# Editing an antibody against a cyclin-dependent kinase regulatory subunit

The surface this antibody Fv covers is a patchwork of helices and loops, with charged side chains set among hydrophobic ones. It belongs to the cyclin-dependent kinases regulatory subunit from Basidiomycota.

Target: MSKEEAPNEPTYEDYVERIQYSDKYNDDEWEYRHVILPKKMLKLLPEDYFDPAEPGVLRILSVEEWRQLGITQSMGWEHYEVHAPEPHILLFRREKDFLEKYQALVEAQHKQAEASAPAHAQTNGNK

Starting binder: VH: EVQLVQSGAEVKKPGESLKISCKGSGYNFELSSLGWVRQMPGKGLEWMGIILPKMSFIRYSPSFQGQVTISADKSITTAYLQWSSLKASDTAMYYCARTGYTLYRFLEHWGQGTLVTVSS VL: DIVMTQTPLSSPVTLGQPASISCRSSQSLLHNDDVNLLYWLQQRPGQPPRLLIYEASLRYSGVPDRFSGSGAGTDFTLKISRVEAEDVGVYYCMQEFQLPYTFGGGTKVEIK

Folding the sequences together gives this model.
């Protein structure tokens, strides 16, 4: 903690502010984008985020893992490919109809919840 | 199933110390951020701070900087909020919640709350 | 700090009629031309808050379609198309755009 308070050293939050997000691009099925981490940020990442077979190269990260890095983007993006020549660049994709599929799932879960609720308990949503 | 279970209600006097807890289960505690939220009686919600356990990152709202300490014990998937010297103005409901850098599954998990009453 | 301003403070509504709640932020919540980091929470009497809407407009799992979120940038709206008895409570907007995270002051929805 005292090291991160040193006046001349960047904090984790300083690196997060330097993350760069590309414009989106597409094909018939997918949206794509890439996210560029500051190179020095790689030194702060947990060792288990790296590919053991390729030194200095990130492995495919889960949604939880890349969000914890401070990467902020809308729902549905997945880290789908490692860019070994420039390991600080993460490649993302999302299905073009993701939001439609998600909203359909929400509607189905709502109908299932209504069907399973006891009638006398439905107006008592506080418990 | 994701659960956040908080420690029980507390009745304290001004000047006493207190440490309340929030135990998470059903998710990867280390990779989720956890925040603390205060709700004073009859008032709205106030974000107090956040902890990111994997990165050992802790950030406080300016209103709470130096007033409380946020910590976690990853081995028992438990976060803590503590005061070294309580004031009557600390009387409130305190919630833990998964906030901040959340999964695409959202900020949907809140603890049941811990009522802290500080009176002489 | 980003200031979140909600209106109205209280919204008494006839059962079955619509309710509309406004939230304004002191700066844009649109991150990188991609996502508005704005959330709506519901707190029923005596309960912890629960998530209704995330990313300004996406309903959380199990939330009825009578709840809808809209808006972008600095101006956001939560609408309840037909208020039911179970919708009584206080509604909050919250921003996750930057630390410290902040809430609106809340809007109490009640049946008149």
């Amino acid at each position: 903690m005292s090291k991160e308070e040193a006046p001349n050293e960047p904090t984790y939050e300083d690196y997060v502010e330097r993350i760069q997000y590309s414009d989106k691009y597409n094909d018939d099925e997918w949206e794509y984008r890439h996210v560029i981490l500051p190179k020095k940020m790689l030194k702060l990442l947990p060792e288990d985020y790296f590919d053991p077979a390729e030194p200095g190269v990130l492995r495919i990260l889960s949604v939880e893992e890349w969000r914890q890095l401070g990467i902020t983007q809308s729902m549905g993006w997945e880290h789908y490919e490692v860019h070994a020549p420039e390991p600080h660049i993460l490649l993302f994709r999302r299905e073009k109809d993701f939001l439609e599929k998600y909203q359909a799932l929400v509607e189905a879960q709502h109908k299932q919840a209504e069907a399973s609720a006891p009638a006398h308990a439905q107006t008592n949503g506080n418990k | 199933e994701v659960q956040l279970v908080q420690s029980g209600a507390e009745v304290k006097k001004p000047g006493e110390s207190l440490k309340i807890s929030c135990k998470g289960s059903g998710y990867n505690f280390e990779l989720s951020s956890l925040g603390w939220v205060r709700q004073m009686p009859g008032k709205g919600l106030e974000w107090m701070g956040i902890i990111l356990p994997k990165m050992s990152f802790i950030r406080y709202s300016p209103s709470f900087q130096g007033q409380v300490t946020i910590s976690a014990d990853k081995s028992i998937t438990t976060a803590y909020l503590q005061w070294s010297s309580l004031k009557a103005s600390d009387t409130a409901m305190y919630y833990c919640a998964r906030t901040g850098y959340t999964l695409y599954r959202f900020l949907e998990h809140w603890g049941q709350g811990t009522l802290v009453t500080v009176s002489s | 700090d980003i200031v979140m301003t909600q209106t109205p403070l209280s919204s008494p509504v006839t059962l079955g009629q619509p309710a509309s709640i406004s939230c304004r932020s002191s700066q844009s919540l649109l991150h990188n031309d991609d996502v508005n980091l704005l959330y709506w929470l519901q707190q029923r009497p005596g309960q912890p808050p629960r998530l209704l809407i995330y990313e300004a407009s996406l309903r959380y799992s199990g939330v009825p379609d009578r709840f809808s979120g809209s808006g972008a940038g600095t101006d956001f709206t939560l609408k309840i198309s037909r208020v039911e008895a179970e919708d009584v409570g206080v509604y909050y907007c919250m921003q996750e755009f930057q630390l410290p995270y902040t809430f609106g002051g809340g809007t109490k929805v009640e049946i008149k």

All structures and outcomes here are computed, with no measured affinities to back them. HC and LC mark the binder's heavy and light chains, and residues without a chain label are the target's. Numbering is sequential along each chain. Each mutant is made from, and compared with, the working design, meaning the best so far.

## HC F57→H + HC T102→W

What do histidine and tryptophan do at these positions?

The modelled interaction stays about the same, so neither is kept. HC H57 preserves the packing against Y12 and adds a hydrogen bond to E13. HC W102 lies against target Y102 and L105, whereas threonine only grazed R67. The pose shifts, however, and lost light-chain contacts may offset these gains.

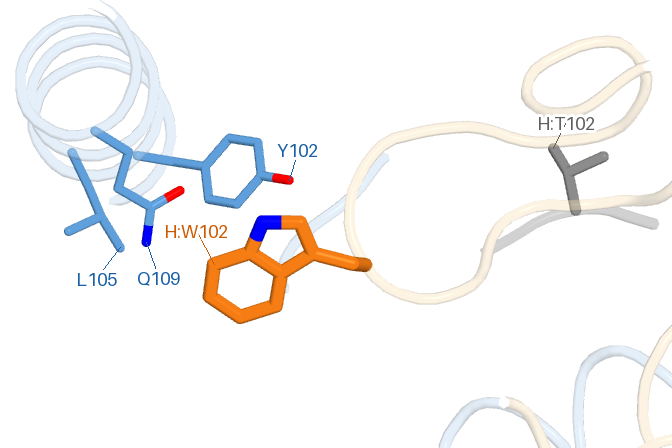
HC T102→W is shown near target Y102, L105 and Q109, with the old side chain gray, the new one orange and target residues blue. Each close-up shows one of several predicted models, with close polar atoms joined by dashes; the text follows the consensus of the predictions, so the two can differ.

## HC F106→W + LC P100→S

How does the complex respond to a larger ring and a replaced proline?

This pair is predicted to stabilize it and enters the working design. Neither position holds a steady target contact before or after. Elsewhere, HC L52 gains packing against Y12 while HC Y104 leaves M75. The contacts do not clearly explain the improvement.

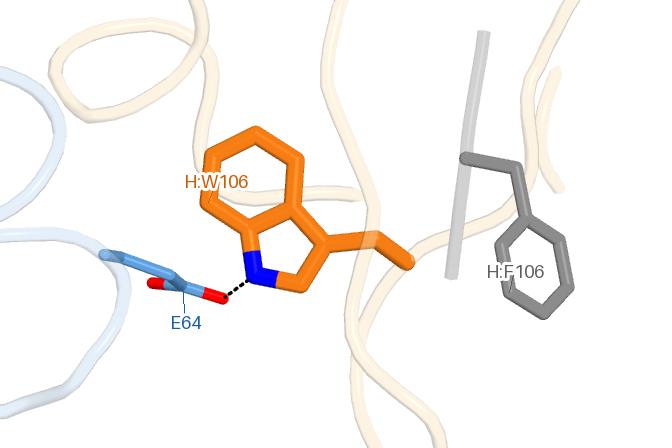
HC F106→W is shown with target E64.

## HC S33→K + HC M55→D

What follows when two neutral residues become charged?

The modelled interaction gets far weaker, and both edits are discarded. In the working design, HC S33 just brushes Q68, while HC M55 nestles among Y12, P46, Q68 and L69. The mutant cannot be placed reliably, so its contacts are unknown. Aspartate plausibly suits that largely nonpolar patch poorly, though the lysine may also contribute.

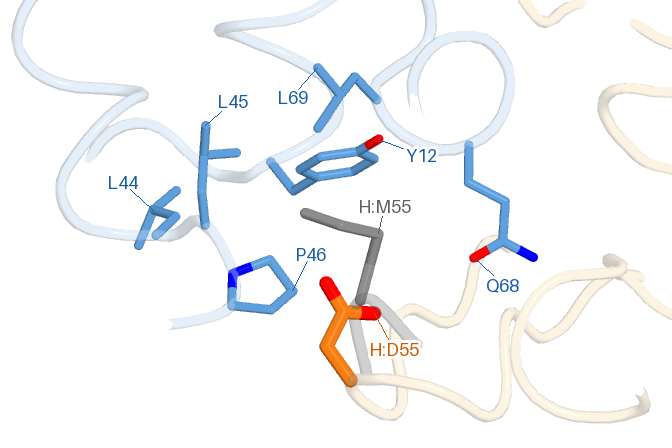
HC M55→D is overlaid on the earlier pose, near target Y12, P46, Q68 and L69.

## HC Y101→R + LC D34→L

What comes of adding one charge and removing another?

The combination is predicted to destabilize the complex and is dropped. HC R101 trades tyrosine's packing against M75 for a glancing contact with R67. LC D34 forms salt bridges with K24 and R33 and hydrogen bonds with S74, none of which leucine's side chain can make. In the shifted pose, LC D33 engages R33, S74 and W77, apparently without making up the difference.

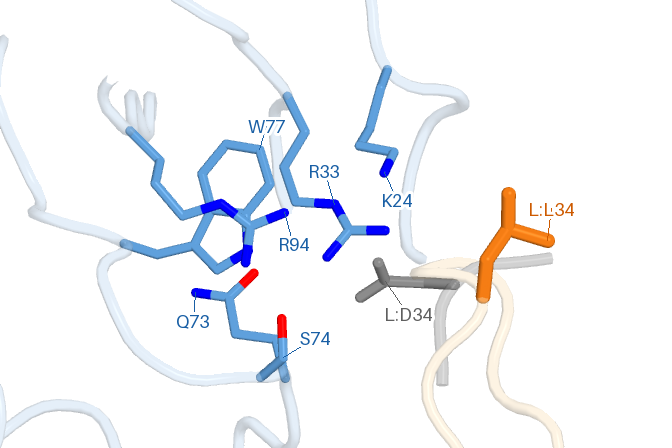
LC D34→L is shown with target K24, R33, S74 and W77.

## HC L31→Q + HC L52→Q

How do glutamines fare in place of two leucines?

The modelled interaction gets weaker, so the leucines stay. HC L31 rests against E64 and E65, and HC L52 against Y12 and Q68. After the edits, HC Q31 offers just a hydrogen bond to Q68, and HC Q52 has no lasting contact. Lost packing, which extends to HC K54 and HC M55, is the likely cost.

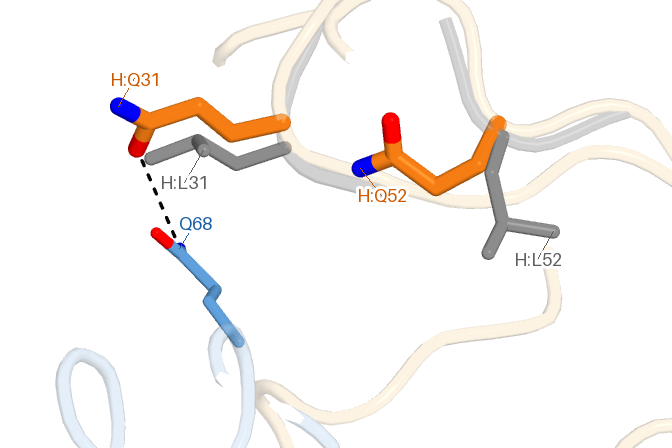
HC L31→Q + HC L52→Q are shown with target Q68.

## HC K54→I

What happens when this lysine becomes isoleucine?

The edit is predicted to destabilize the complex and is not kept. Lysine lays its chain against P46 and Y49 and forms a salt bridge with D48. Isoleucine retains only P46, and neighbouring HC M55 loses packing as the pose shifts. The site seems to reward both reach and positive charge.

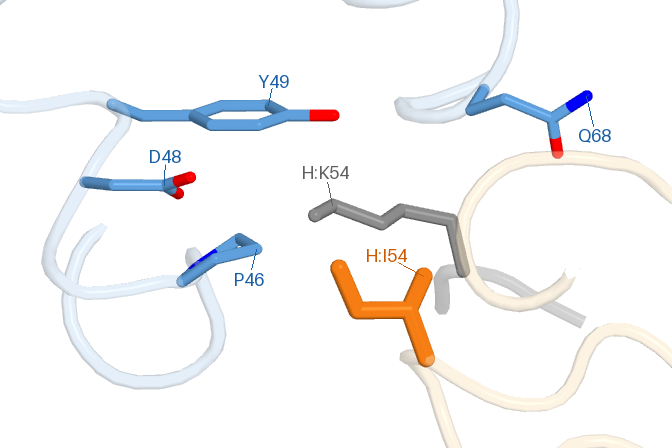
HC K54→I is shown with target P46, D48 and Y49.

## HC E30→D + HC M55→Y

What is the effect of a shorter acid together with a new ring?

The modelled interaction weakens, leaving the working design as it is. HC D30 gains a backbone hydrogen bond to Q68, which glutamate hardly reached. But the pose moves, and HC Y55 merely skims Y49, Q68 and L69. A rigid ring probably fits this patch less well than flexible methionine.

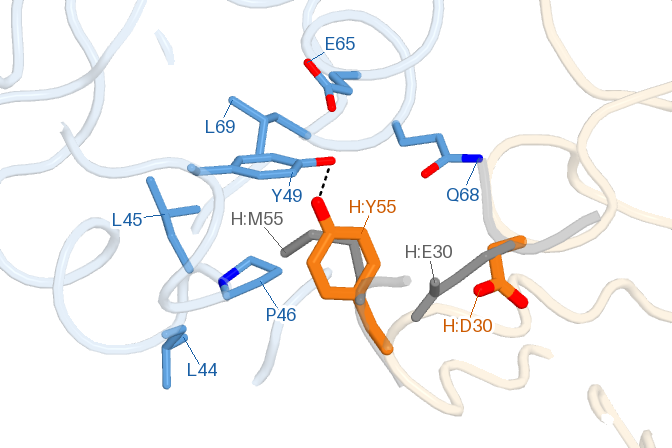
HC E30→D + HC M55→Y are shown with target P46, Y49, Q68 and L69.

## HC F57→Y

What does an added hydroxyl do here?

It is predicted to stabilize the complex, and tyrosine is carried forward. The ring still lies against Y12 and now adds a hydrogen bond to E13, a plausible source of the gain. Farther away, HC L103 meets V63 and HC Y104 engages target F98 and Y102, although HC L52 and LC E55 lose contacts.

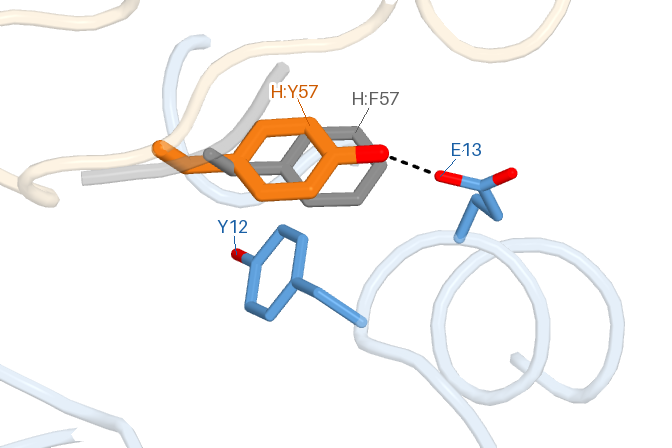
HC F57→Y is shown with target Y12 and E13.

## HC R59→N + LC D34→Y

How do neutral polar residues perform at two charged positions?

The modelled interaction becomes much weaker, and the pair is set aside. HC R59 packs against E13 and forms a salt bridge with it, while the shorter asparagine scarcely reaches it. LC Y34 loses aspartate's links to K24, R33 and S74, and the pose shifts. Loosening two separate sites at once may explain the size of the drop.

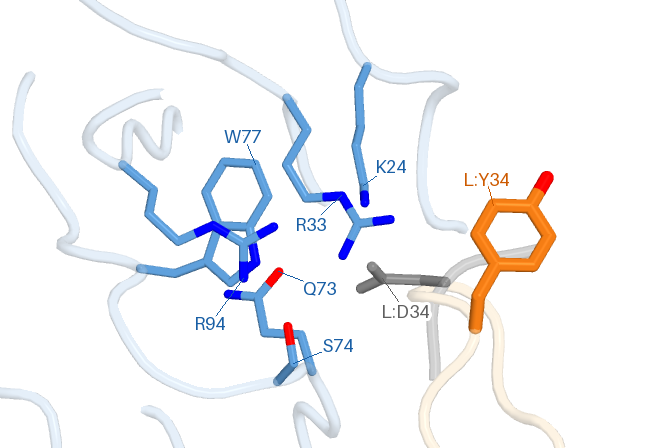
LC D34→Y is shown with target K24, R33 and S74.

## HC S56→G + LC L58→T

What results from making these two residues smaller?

The edits are predicted to destabilize the complex, so neither stays. Neither original residue has a steady target contact; glycine adds none, and threonine only grazes target Y102. The effect may be indirect: the pose shifts, HC Y104 loses contacts with target F98 and Y102, and LC D34 loses its bond to the S74 backbone.

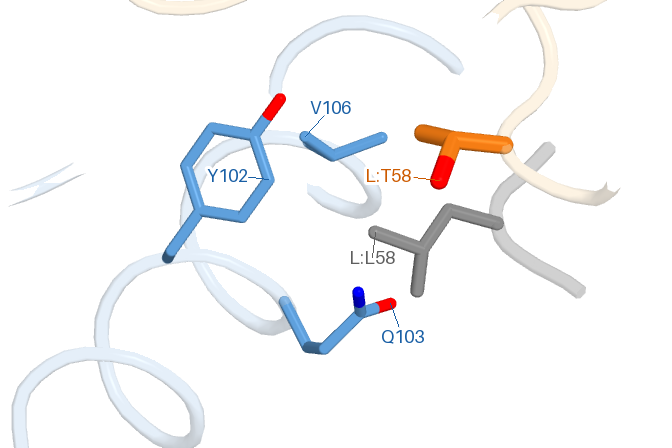
LC L58→T is shown with target Y102, Q103 and V106.

## HC R105→E + HC L107→K

What does rearranging charge in the third heavy-chain binding loop do?

The modelled interaction gets stronger, and both edits join the working design. Arginine's hydrogen bond to Q109 gives way to faint contacts of HC E105 with M75 and Q109. HC position 107 has no steady partner on the target either way. These contacts leave the gain unexplained.

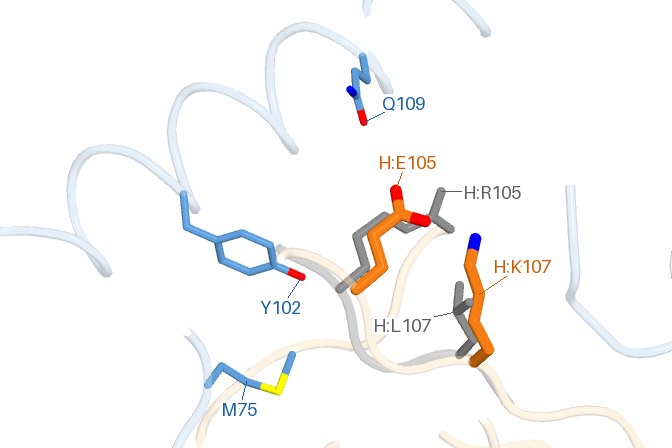
HC R105→E + HC L107→K are shown with target M75, Y102 and Q109.

## HC R59→W + LC L37→V

How do tryptophan and valine compare with arginine and leucine?

Predicted stability is essentially unchanged, and the edits are not adopted. HC W59 gives up the salt bridge but still packs against E13, while LC V37 nearly loses leucine's contact with T72. Packing around E13, now also from HC Y57, may compensate for the missing charge.

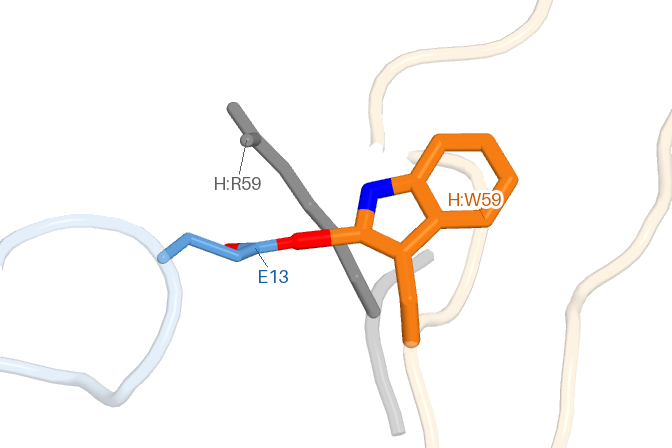
HC R59→W is shown with target E13.

## HC L31→S + LC D34→W

What happens when one side chain shrinks and another grows?

This mutant is predicted to destabilize the complex and is discarded. HC S31 keeps the backbone hydrogen bond to Q68 but loses leucine's packing against E64 and E65. LC W34 only brushes K24, forfeiting aspartate's salt bridges and hydrogen bond, and the pose shifts. Either loss could be responsible.

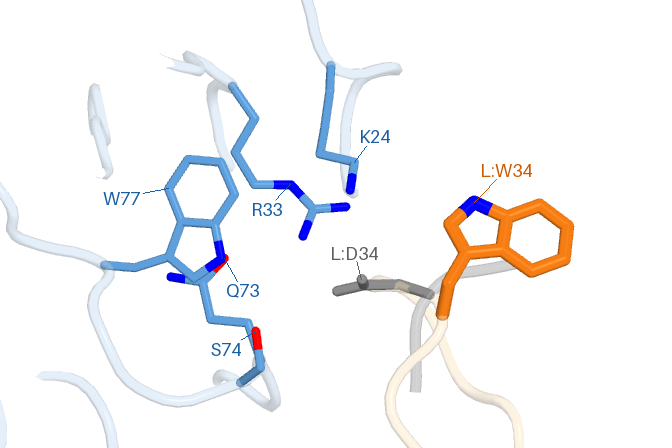
LC D34→W is shown with target K24, R33 and S74.

## LC E96→G

What does removing this side chain do?

The modelled interaction holds about level, and glutamate remains. Neither residue contacts the target consistently. Elsewhere, added heavy-chain packing against Y12, E13 and M75 may balance the departure of LC Q98 from V16 and E17.

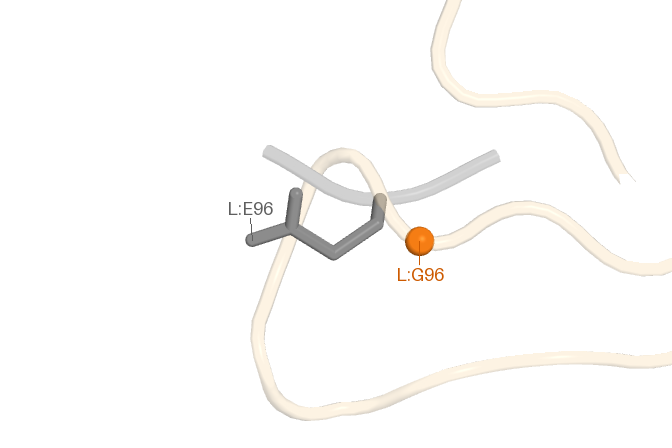
LC E96→G is shown with no target residue near enough to draw.

## LC D34→Q + LC E55→F

How does the design fare with an amide and a ring replacing two acids?

Predicted stability stays about the same, so the working design stands. LC Q34 loses the links to K24, R33 and S74. However, LC F55 settles against S74 and M75, which glutamate only skimmed, and LC D33 forms a salt bridge with K24. These gains may cover the loss.

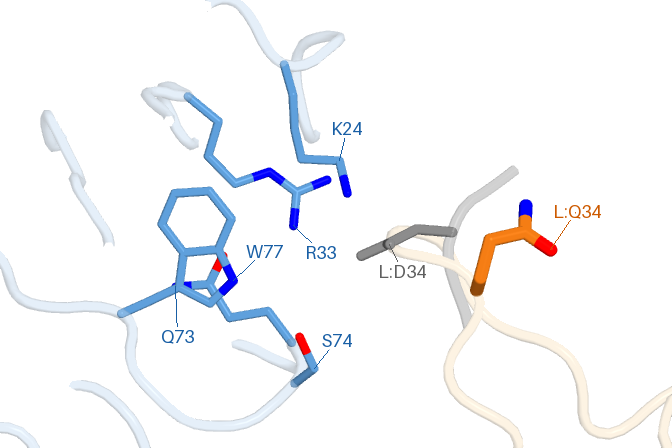
LC D34→Q is shown with target K24, R33 and S74.

## The resulting design

The best design carries HC F57→Y + HC R105→E + HC F106→W + HC L107→K + LC P100→S. Its modelled interaction is far stronger than the starting binder's, and its interface is predicted with moderate confidence.

Final binder: VH: EVQLVQSGAEVKKPGESLKISCKGSGYNFELSSLGWVRQMPGKGLEWMGIILPKMSYIRYSPSFQGQVTISADKSITTAYLQWSSLKASDTAMYYCARTGYTLYEWKEHWGQGTLVTVSS VL: DIVMTQTPLSSPVTLGQPASISCRSSQSLLHNDDVNLLYWLQQRPGQPPRLLIYEASLRYSGVPDRFSGSGAGTDFTLKISRVEAEDVGVYYCMQEFQLSYTFGGGTKVEIK

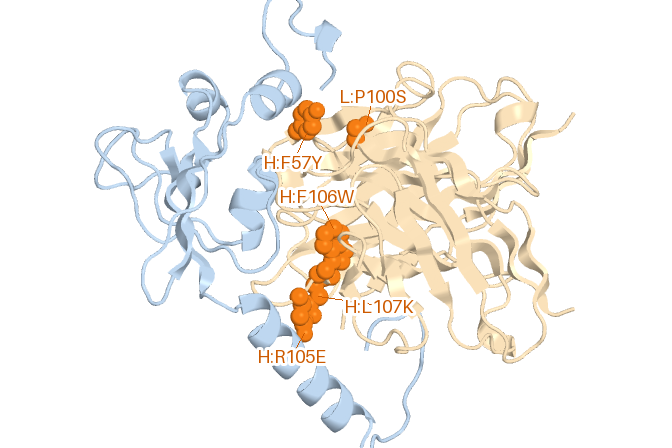
The whole complex shows the target in pale blue, the binder in pale orange and side chains that differ from the start as orange spheres.

## What this target wants from a binder

The predictions favor a long, positive side chain at HC 54, beside P46, D48 and Y49, and tyrosine at HC 57, packing against Y12 while hydrogen bonding to E13. Single edits support both choices.

Paired edits suggest, less directly, leucine at HC 31 against E64 and E65, flexible nonpolar methionine at HC 55, and a residue large enough to reach E13 at HC 59. At LC 34 they favor aspartate facing K24, R33 and S74, although glutamine breaks even alongside LC E55→F. The pairs HC F106→W + LC P100→S and HC R105→E + HC L107→K are favored despite little direct contact, with no single edit assignable as the cause.

The predictions argue against isoleucine at HC 54 and, more tentatively, against polar replacements for the leucines at HC 31 and HC 52, an acid or a bulky ring at HC 55, and leucine or large aromatics at LC 34.